# Mutating a minibinder against a host attachment protein

The target is a host attachment protein from Acetobacteraceae.

Target sequence: MSKGTTWYVVADGGKARILAGDADNLRTLQHFDASGHGDTDEDASAGTSQLKAPKSDPHDQSKSHFAKQVAARLNEAVRTGKVDEIVLAAPAHMLHDIREALDKAASAKLGKSLSKDLTNTPEHDLAAHFA

Starting binder sequence: SKRAKEVRQSFQSADDPKDFGSATELFGLYYKDLVRELREEISSPKGSKKAIKALRKEMKELRAVFIKESAAAAKNVAKLEAERAKAKGKNNNN

This is the structural model for those sequences.
Amino acid sequence: MSKGTTWYVVADGGKARILAGDADNLRTLQHFDASGHGDTDEDASAGTSQLKAPKSDPHDQSKSHFAKQVAARLNEAVRTGKVDEIVLAAPAHMLHDIREALDKAASAKLGKSLSKDLTNTPEHDLAAHFA
Amino acid sequence: SKRAKEVRQSFQSADDPKDFGSATELFGLYYKDLVRELREEISSPKGSKKAIKALRKEMKELRAVFIKESAAAAKNVAKLEAERAKAKGKNNNN
Repeated sequence: MSKGTTWYVVADGGKARILAGDADNLRTLQHFDASGHGDTDEDASAGTSQLKAPKSDPHDQSKSHFAKQVAARLNEAVRTGKVDEIVLAAPAHMLHDIREALDKAASAKLGKSLSKDLTNTPEHDLAAHFA
Repeated sequence: SKRAKEVRQSFQSADDPKDFGSATELFGLYYKDLVRELREEISSPKGSKKAIKALRKEMKELRAVFIKESAAAAKNVAKLEAERAKAKGKNNNN
């Protein structure tokens, strides 16, 4: 009420973390994993990609679907008043896809975006990347 | 513009060649979007001369940000890479 809540989102094409807290006290609230909907790798026995690089490669569609999952969580969080500012770091295509899937309210809360993969950066080091 | 601000921030935060490449790719994605929007506006009978001028101005701004910020980021990344190479060549950190 007196002060807004900032969420920090770090993602790449396969995983994401949402963190919250103060600049030097971030903690992970949630993990996302694109394999969470895990179709079976047994079907991937036909998944040798030399097979003619099908343009509907499931990996590409999984990345787009994953970006929409991340955006949906942010849309809901903004709609329910849980977050007032979003700081986002992700590689260029993932960042672009997330931004495209954010609704108007969540887009208005996006304060800073970096095209950078910080998924391997420890929590206490993340704030410096966003300063 | 928001696109220009994000490209600027992405280059200013780049610490290694992967970051630099990602910031460059973001510029390319945004520039491609603007070219498409400009072509649509030009080919539309409802197209506005003011809208076309605004798109050209945003494209010019984005190019200027890319040129300036990528040069600065390339210098900074090259410095960091040289420091890493010296640490490895001398067996350790400095």

All structures and changes in binding described here are computed predictions, and none has been measured.

## Candidate 1: lysine in place of Leu29

What happens with lysine in place of Leu29, in the binder's second helix?

Result: The mutation is predicted to diminish binding greatly, so the starting design remains the parent. Leucine rests against the target's helical residues Ala92, His93 and His96, whereas the lysine variant cannot be placed reliably on the target. A charged tip probably suits this snug patch poorly.

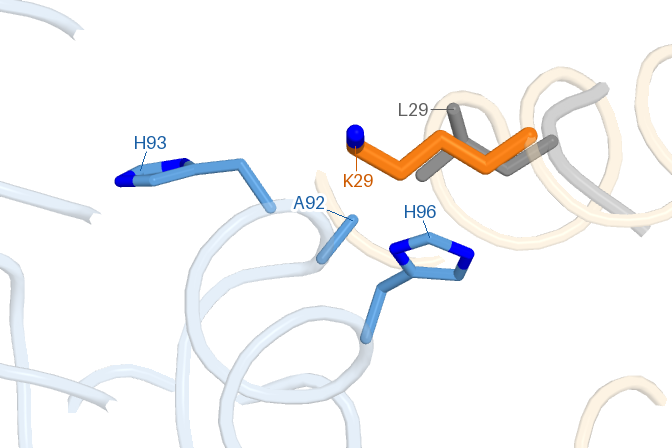
Lysine (orange) in place of the binder's Leu29 (gray), with target residues Ala92, His93 and His96 in blue. In every panel, a dashed line is a polar contact in that particular model; the text goes by what most predictions agree on, which may be fewer bonds.

## Candidate 2: valine in place of Ser43

Does valine in place of Ser43, farther along the same binder helix, make a difference?

Result: Predicted binding is essentially unchanged, and the parent stays. Neither side chain makes lasting contact with the target, which likely explains the indifference.

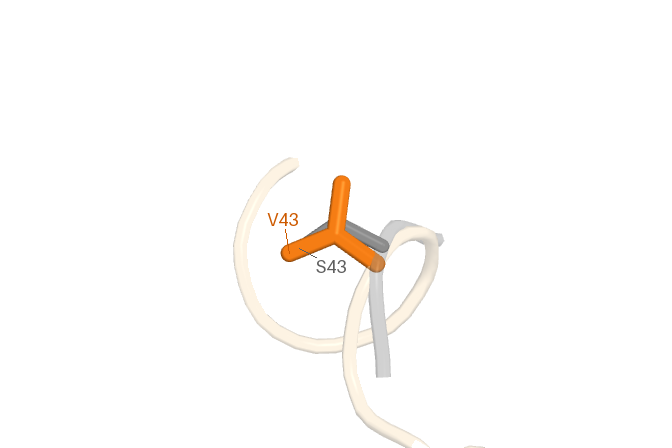
Valine in place of the binder's Ser43, with the old binder overlaid on the new pose and no target residue near enough to draw.

## Candidate 3: alanine in place of Ser13

How does the binder fare with alanine in place of Ser13, in its first helix?

Result: This is predicted to boost binding, and the candidate becomes the parent. Both residues lie against the target's Leu114 and hydrogen-bond through the backbone to its Lys116. Alanine's methyl group may be a better neighbour for the nonpolar leucine than serine's hydroxyl. Elsewhere, the binder's Tyr30 gains contact with the target's Arg99.

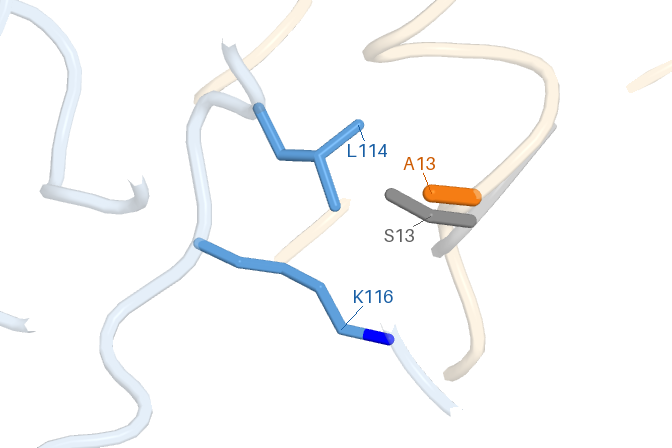
Alanine in place of the binder's Ser13, with target residues Leu114 and Lys116.

## Candidate 4: alanine in place of Ser22

What about the same swap in the binder's second helix, alanine in place of Ser22?

Result: Here it is predicted to diminish binding sharply and is dropped. Serine hydrogen-bonds to the target's Ala92 backbone and to its Ser115, while alanine merely touches Ser115. Other binder residues gain bonds to Ser115, and the binder's Tyr30 loses a bond to the target's Arg99. Removing the hydroxyl probably leaves polar target atoms without a partner.

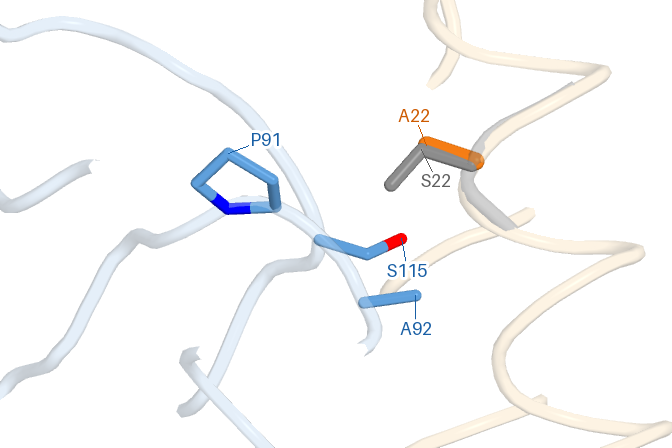
Alanine in place of the binder's Ser22, with target residues Pro91, Ala92 and Ser115.

## Candidate 5: glutamate in place of Ser22

How does a longer, charged residue do there, with glutamate in place of the binder's Ser22?

Result: A boost in binding is predicted, making this the new parent. Glutamate gives up serine's hydrogen bonds to the target's Ser115, but keeps the bond to its Ala92 backbone and lies against its Pro91 and Ser115. Since alanine lacks the Ala92 bond, that link looks like the important one. Nearby, the binder's Ser10 trades packing for further hydrogen bonding with Ser115.

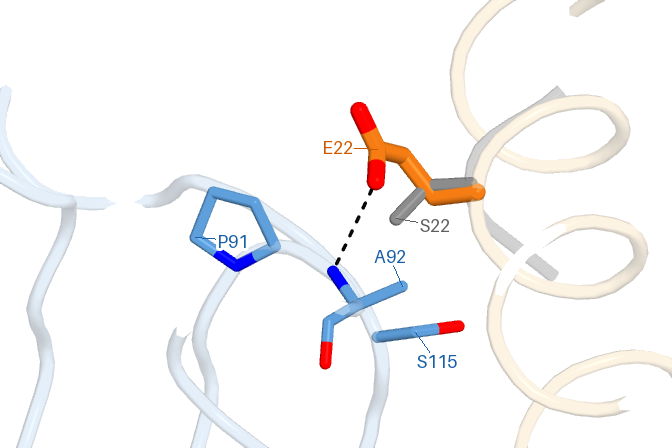
Glutamate in place of the binder's Ser22, with target residues Pro91, Ala92 and Ser115.

## Candidate 6: serine in place of Asp33

What follows from serine in place of Asp33, in the binder's second helix?

Result: Binding is predicted to diminish, so aspartate stays. It hydrogen-bonds to the target's His96, although it sits near the target's similarly charged Glu100. The shorter serine holds no stable contact, and losing the histidine apparently outweighs any relief from repulsion.

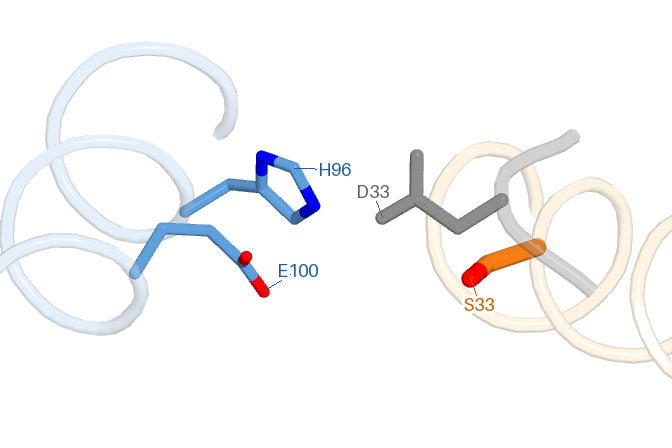
Serine in place of the binder's Asp33, with target residues His96 and Glu100.

## Candidate 7: glutamine in place of Ala23

How does the interface respond to glutamine in place of Ala23, also in the binder's second helix?

Result: The mutation is predicted to diminish binding greatly and is set aside. Alanine's backbone hydrogen-bonds to the target's Ser115, whereas glutamine bonds to that serine's backbone instead. The larger side chain may disturb a close approach that alanine allows.

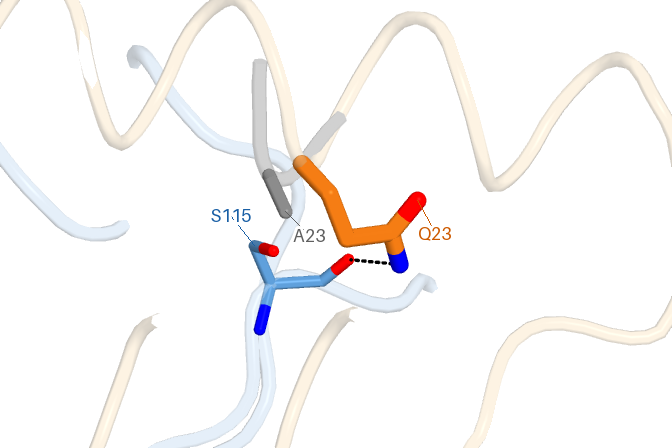
Glutamine in place of the binder's Ala23, with target residue Ser115.

## Candidate 8: asparagine in place of Asp15

What is the effect of neutralizing a binder loop residue, with asparagine in place of Asp15?

Result: Predicted binding stays about level, and the parent is retained. Aspartate forms a salt bridge with the target's Lys116, while asparagine only grazes that lysine and the target's His129. New contacts may compensate: the binder's Gln9 bonds to the target's Ser113 backbone, and the binder's Asp33 settles against the target's His96.

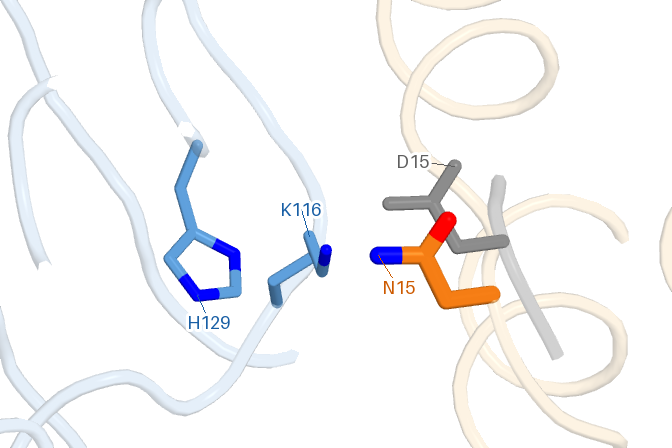
Asparagine in place of the binder's Asp15, with target residues Lys116 and His129.

## Candidate 9: phenylalanine in place of Leu29

What does an aromatic ring do, with phenylalanine in place of the binder's Leu29?

Result: It is predicted to diminish binding, so leucine is kept. Both residues meet the target's Ala92, His93 and His96, and the binder's Lys5 and Gln9 even gain hydrogen bonds to the target's backbone. The contacts do not explain the decline, though the rigid ring may fit less comfortably.

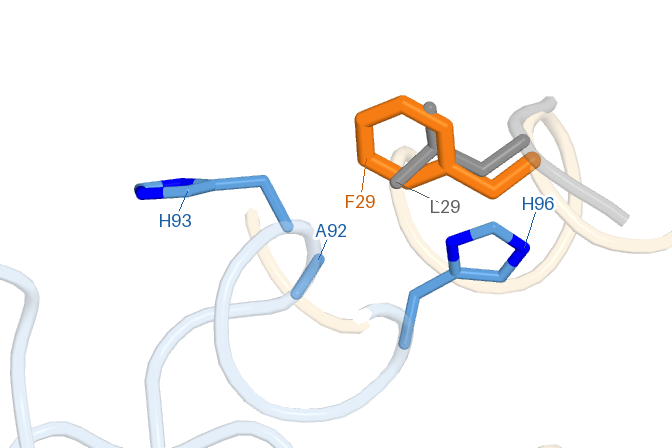
Phenylalanine in place of the binder's Leu29, with target residues Ala92, His93 and His96.

## Candidate 10: valine in place of Leu26

One helical turn earlier, what comes of valine in place of the binder's Leu26?

Result: Diminished binding is predicted, and the parent stands. Leucine reaches the target's Ala92 and Leu95, but the shorter valine reaches only Ala92. It probably buries less nonpolar surface, and its branching near the backbone is generally less favorable in a helix.

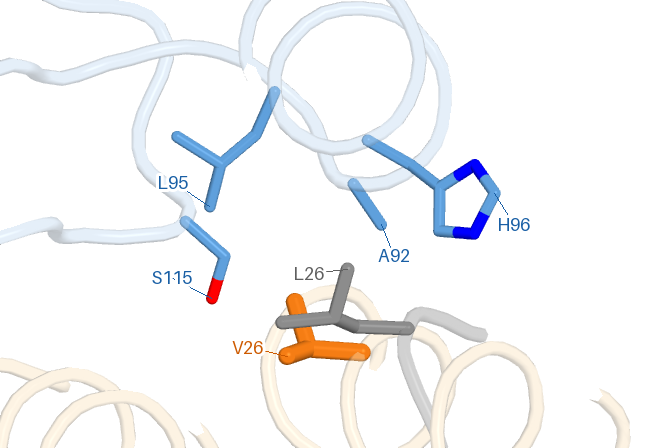
Valine in place of the binder's Leu26, with target residues Ala92, Leu95, His96 and Ser115.

## Candidate 11: histidine in place of Asp33

How does histidine in place of the binder's Asp33 compare with the parent?

Result: This mutation is predicted to diminish binding steeply and is not kept. The hydrogen bond to the target's His96 disappears, and the new ring only brushes the target's Glu100. The bulkier residue seems unable to take up aspartate's bonding position.

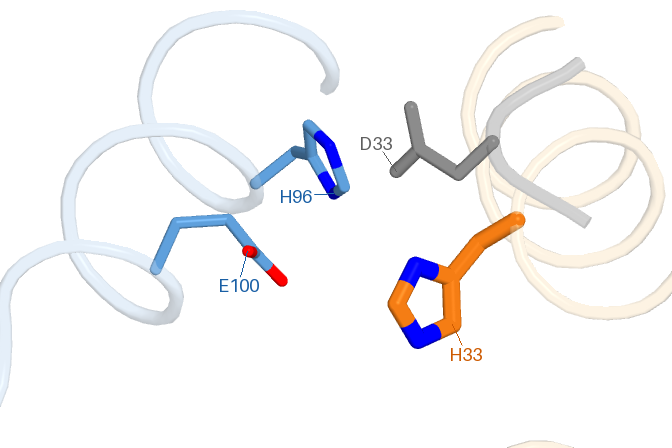
Histidine in place of the binder's Asp33, with target residues His96 and Glu100.

## Candidate 12: histidine in place of Ser10

What happens in the binder's first helix with histidine in place of Ser10?

Result: Binding is predicted to diminish greatly, and serine remains. It hydrogen-bonds to the backbone and side chain of Ser115, on a target strand. With histidine, no dependable bound arrangement emerges, perhaps because a ring cannot fit where the small hydroxyl sits.

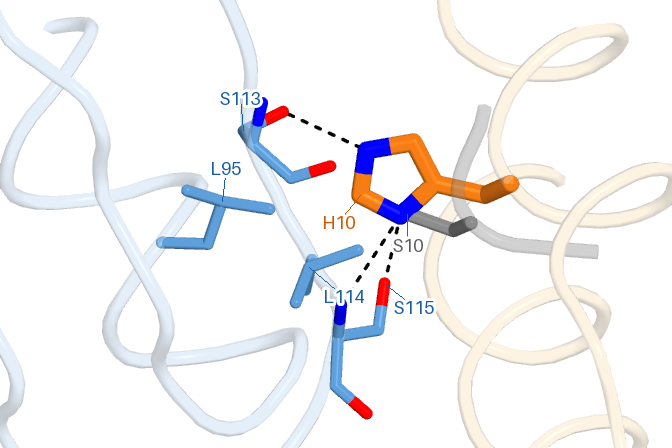
Histidine in place of the binder's Ser10, with target residues Leu95, Ser113, Leu114 and Ser115.

## Candidate 13: serine in place of Leu29

How does a small polar residue fare, with serine in place of the binder's Leu29?

Result: The mutation is predicted to diminish binding sharply, leaving the parent as it is. Serine still touches the target's His96 but loses its Ala92 and His93. It is probably too small and polar to cover the surface that leucine does.

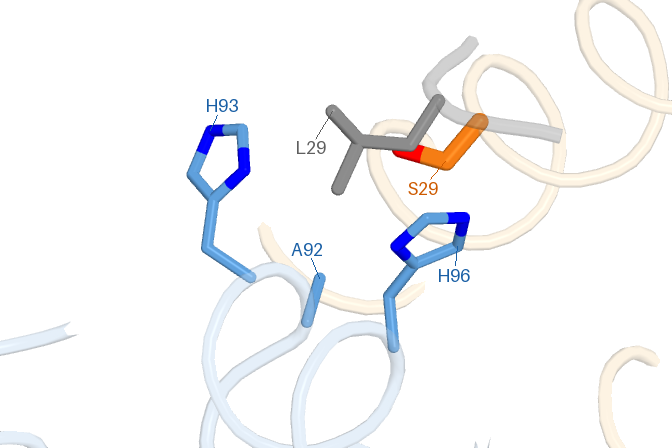
Serine in place of the binder's Leu29, with target residues Ala92, His93 and His96.

## Candidate 14: aspartate in place of Glu22

What does shortening an acid do, with aspartate in place of the binder's Glu22?

Result: Greatly diminished binding is predicted, so glutamate is retained. Aspartate stays against the target's Ser115 but loses contact with its Pro91 and the hydrogen bond to its Ala92 backbone. As with alanine, a missing Ala92 bond accompanies a large drop, suggesting that geometry matters more here than charge.

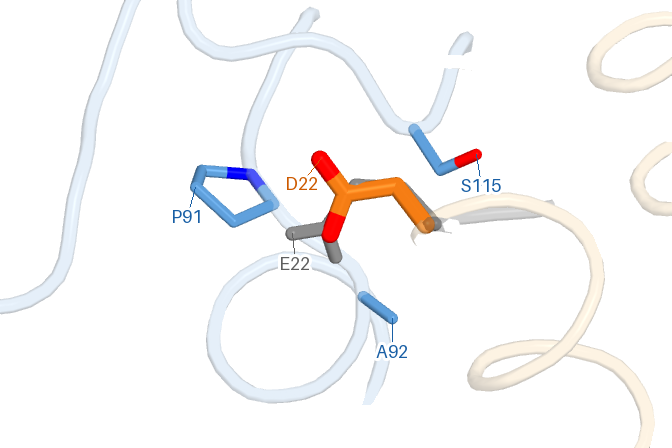
Aspartate in place of the binder's Glu22, with target residues Pro91, Ala92 and Ser115.

## Candidate 15: aspartate in place of Glu6

And what does that shortening do in the binder's first helix, with aspartate in place of Glu6?

Result: It is predicted to boost binding, and this candidate becomes the parent. Both acids form a salt bridge with the target's Arg99, though aspartate no longer lies against the arginine. The contacts alone do not account for the gain. Possibly the shorter side chain gives up less freedom in forming the bridge.

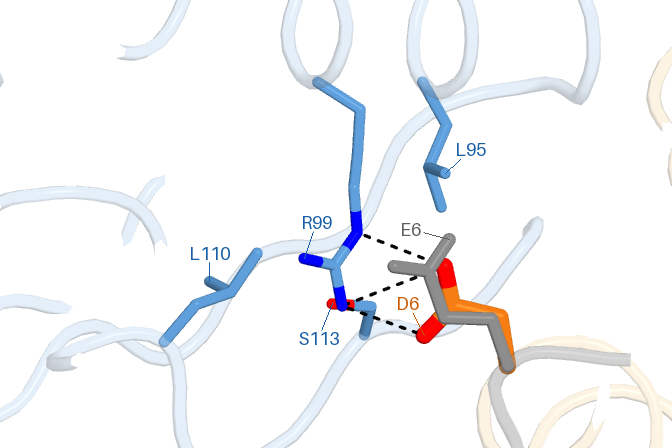
Aspartate in place of the binder's Glu6, with target residues Leu95, Arg99, Leu110 and Ser113.

## Candidate 16: aspartate in place of Leu29

What does a negative charge bring, with aspartate in place of the binder's Leu29?

Result: The mutation is predicted to diminish binding greatly and is discarded. Aspartate hydrogen-bonds to the target's His93 and touches its His96, but leucine's close fit against Ala92 and His93 is gone. The new bond probably cannot repay the lost packing and the cost of stripping water from a charge.

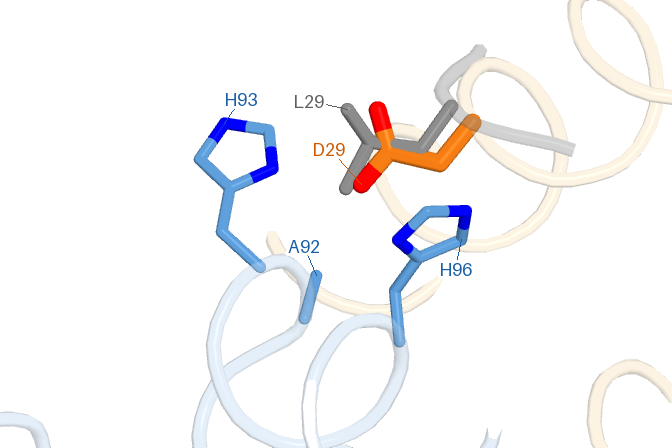
Aspartate in place of the binder's Leu29, with target residues Ala92, His93 and His96.

## Candidate 17: serine in place of Asp33

Now that the parent carries Asp6, how does serine in place of its Asp33 perform?

Result: Again binding is predicted to diminish, and the parent holds. This time serine keeps a hydrogen bond to the target's His96, but lacks the packing against it that aspartate shows in this parent. A hydrogen bond alone appears insufficient.

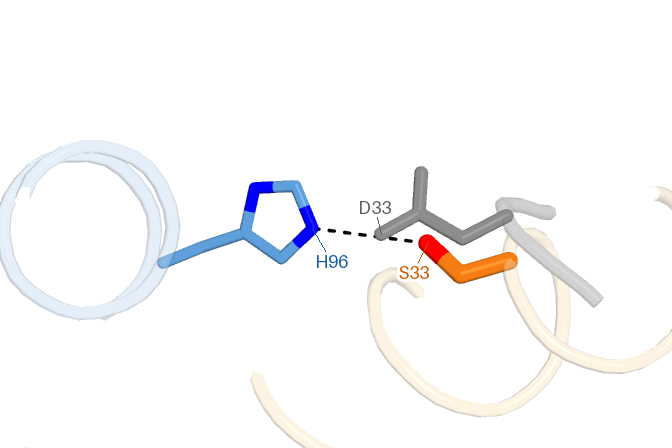
Serine in place of the binder's Asp33, with target residue His96.

## Candidate 18: threonine in place of Asp33

What about a branched hydroxyl residue, threonine in place of the binder's Asp33?

Result: This too is predicted to diminish binding, so aspartate stays. Threonine hydrogen-bonds to the target's His96 without nestling against it. A carboxylate may be a better partner for that histidine than a neutral hydroxyl.

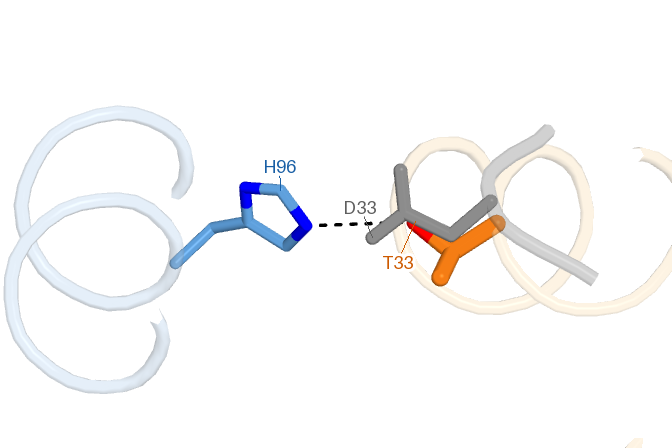
Threonine in place of the binder's Asp33, with target residue His96.

## The final design and what the target wants

The best design is candidate 15, with aspartate in place of Glu6, alanine in place of Ser13 and glutamate in place of Ser22. Together these mutations are predicted to boost binding greatly over the start, and the interface is modelled with confidence.

Final binder sequence: SKRAKDVRQSFQAADDPKDFGEATELFGLYYKDLVRELREEISSPKGSKKAIKALRKEMKELRAVFIKESAAAAKNVAKLEAERAKAKGKNNNN

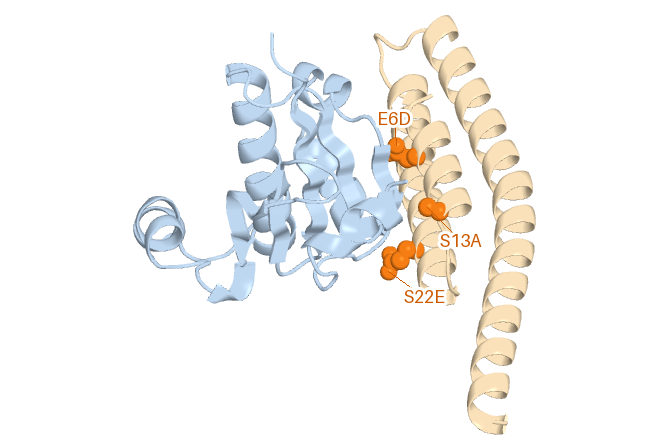
The final complex, with the target pale blue, the binder pale orange and the side chains that differ from the start as orange spheres.

Against the target's helix, the predictions favor leucine at binder positions 26 and 29, aspartate at 33 beside the target's His96, and aspartate at 6 paired with its Arg99. Binder position 22 does best with glutamate, which reaches the target's Ala92 backbone. Along the target's strand, they favor small binder residues: serine at 10 and alanine at 23 beside Ser115, and alanine at 13 against Leu114.

The predictions argue against charged, small polar or aromatic residues at binder position 29, valine at 26, alanine or aspartate at 22, bulk at 10 or 23, and serine, threonine or histidine at 33. The mutations tried at 15 and 43 make little predicted difference.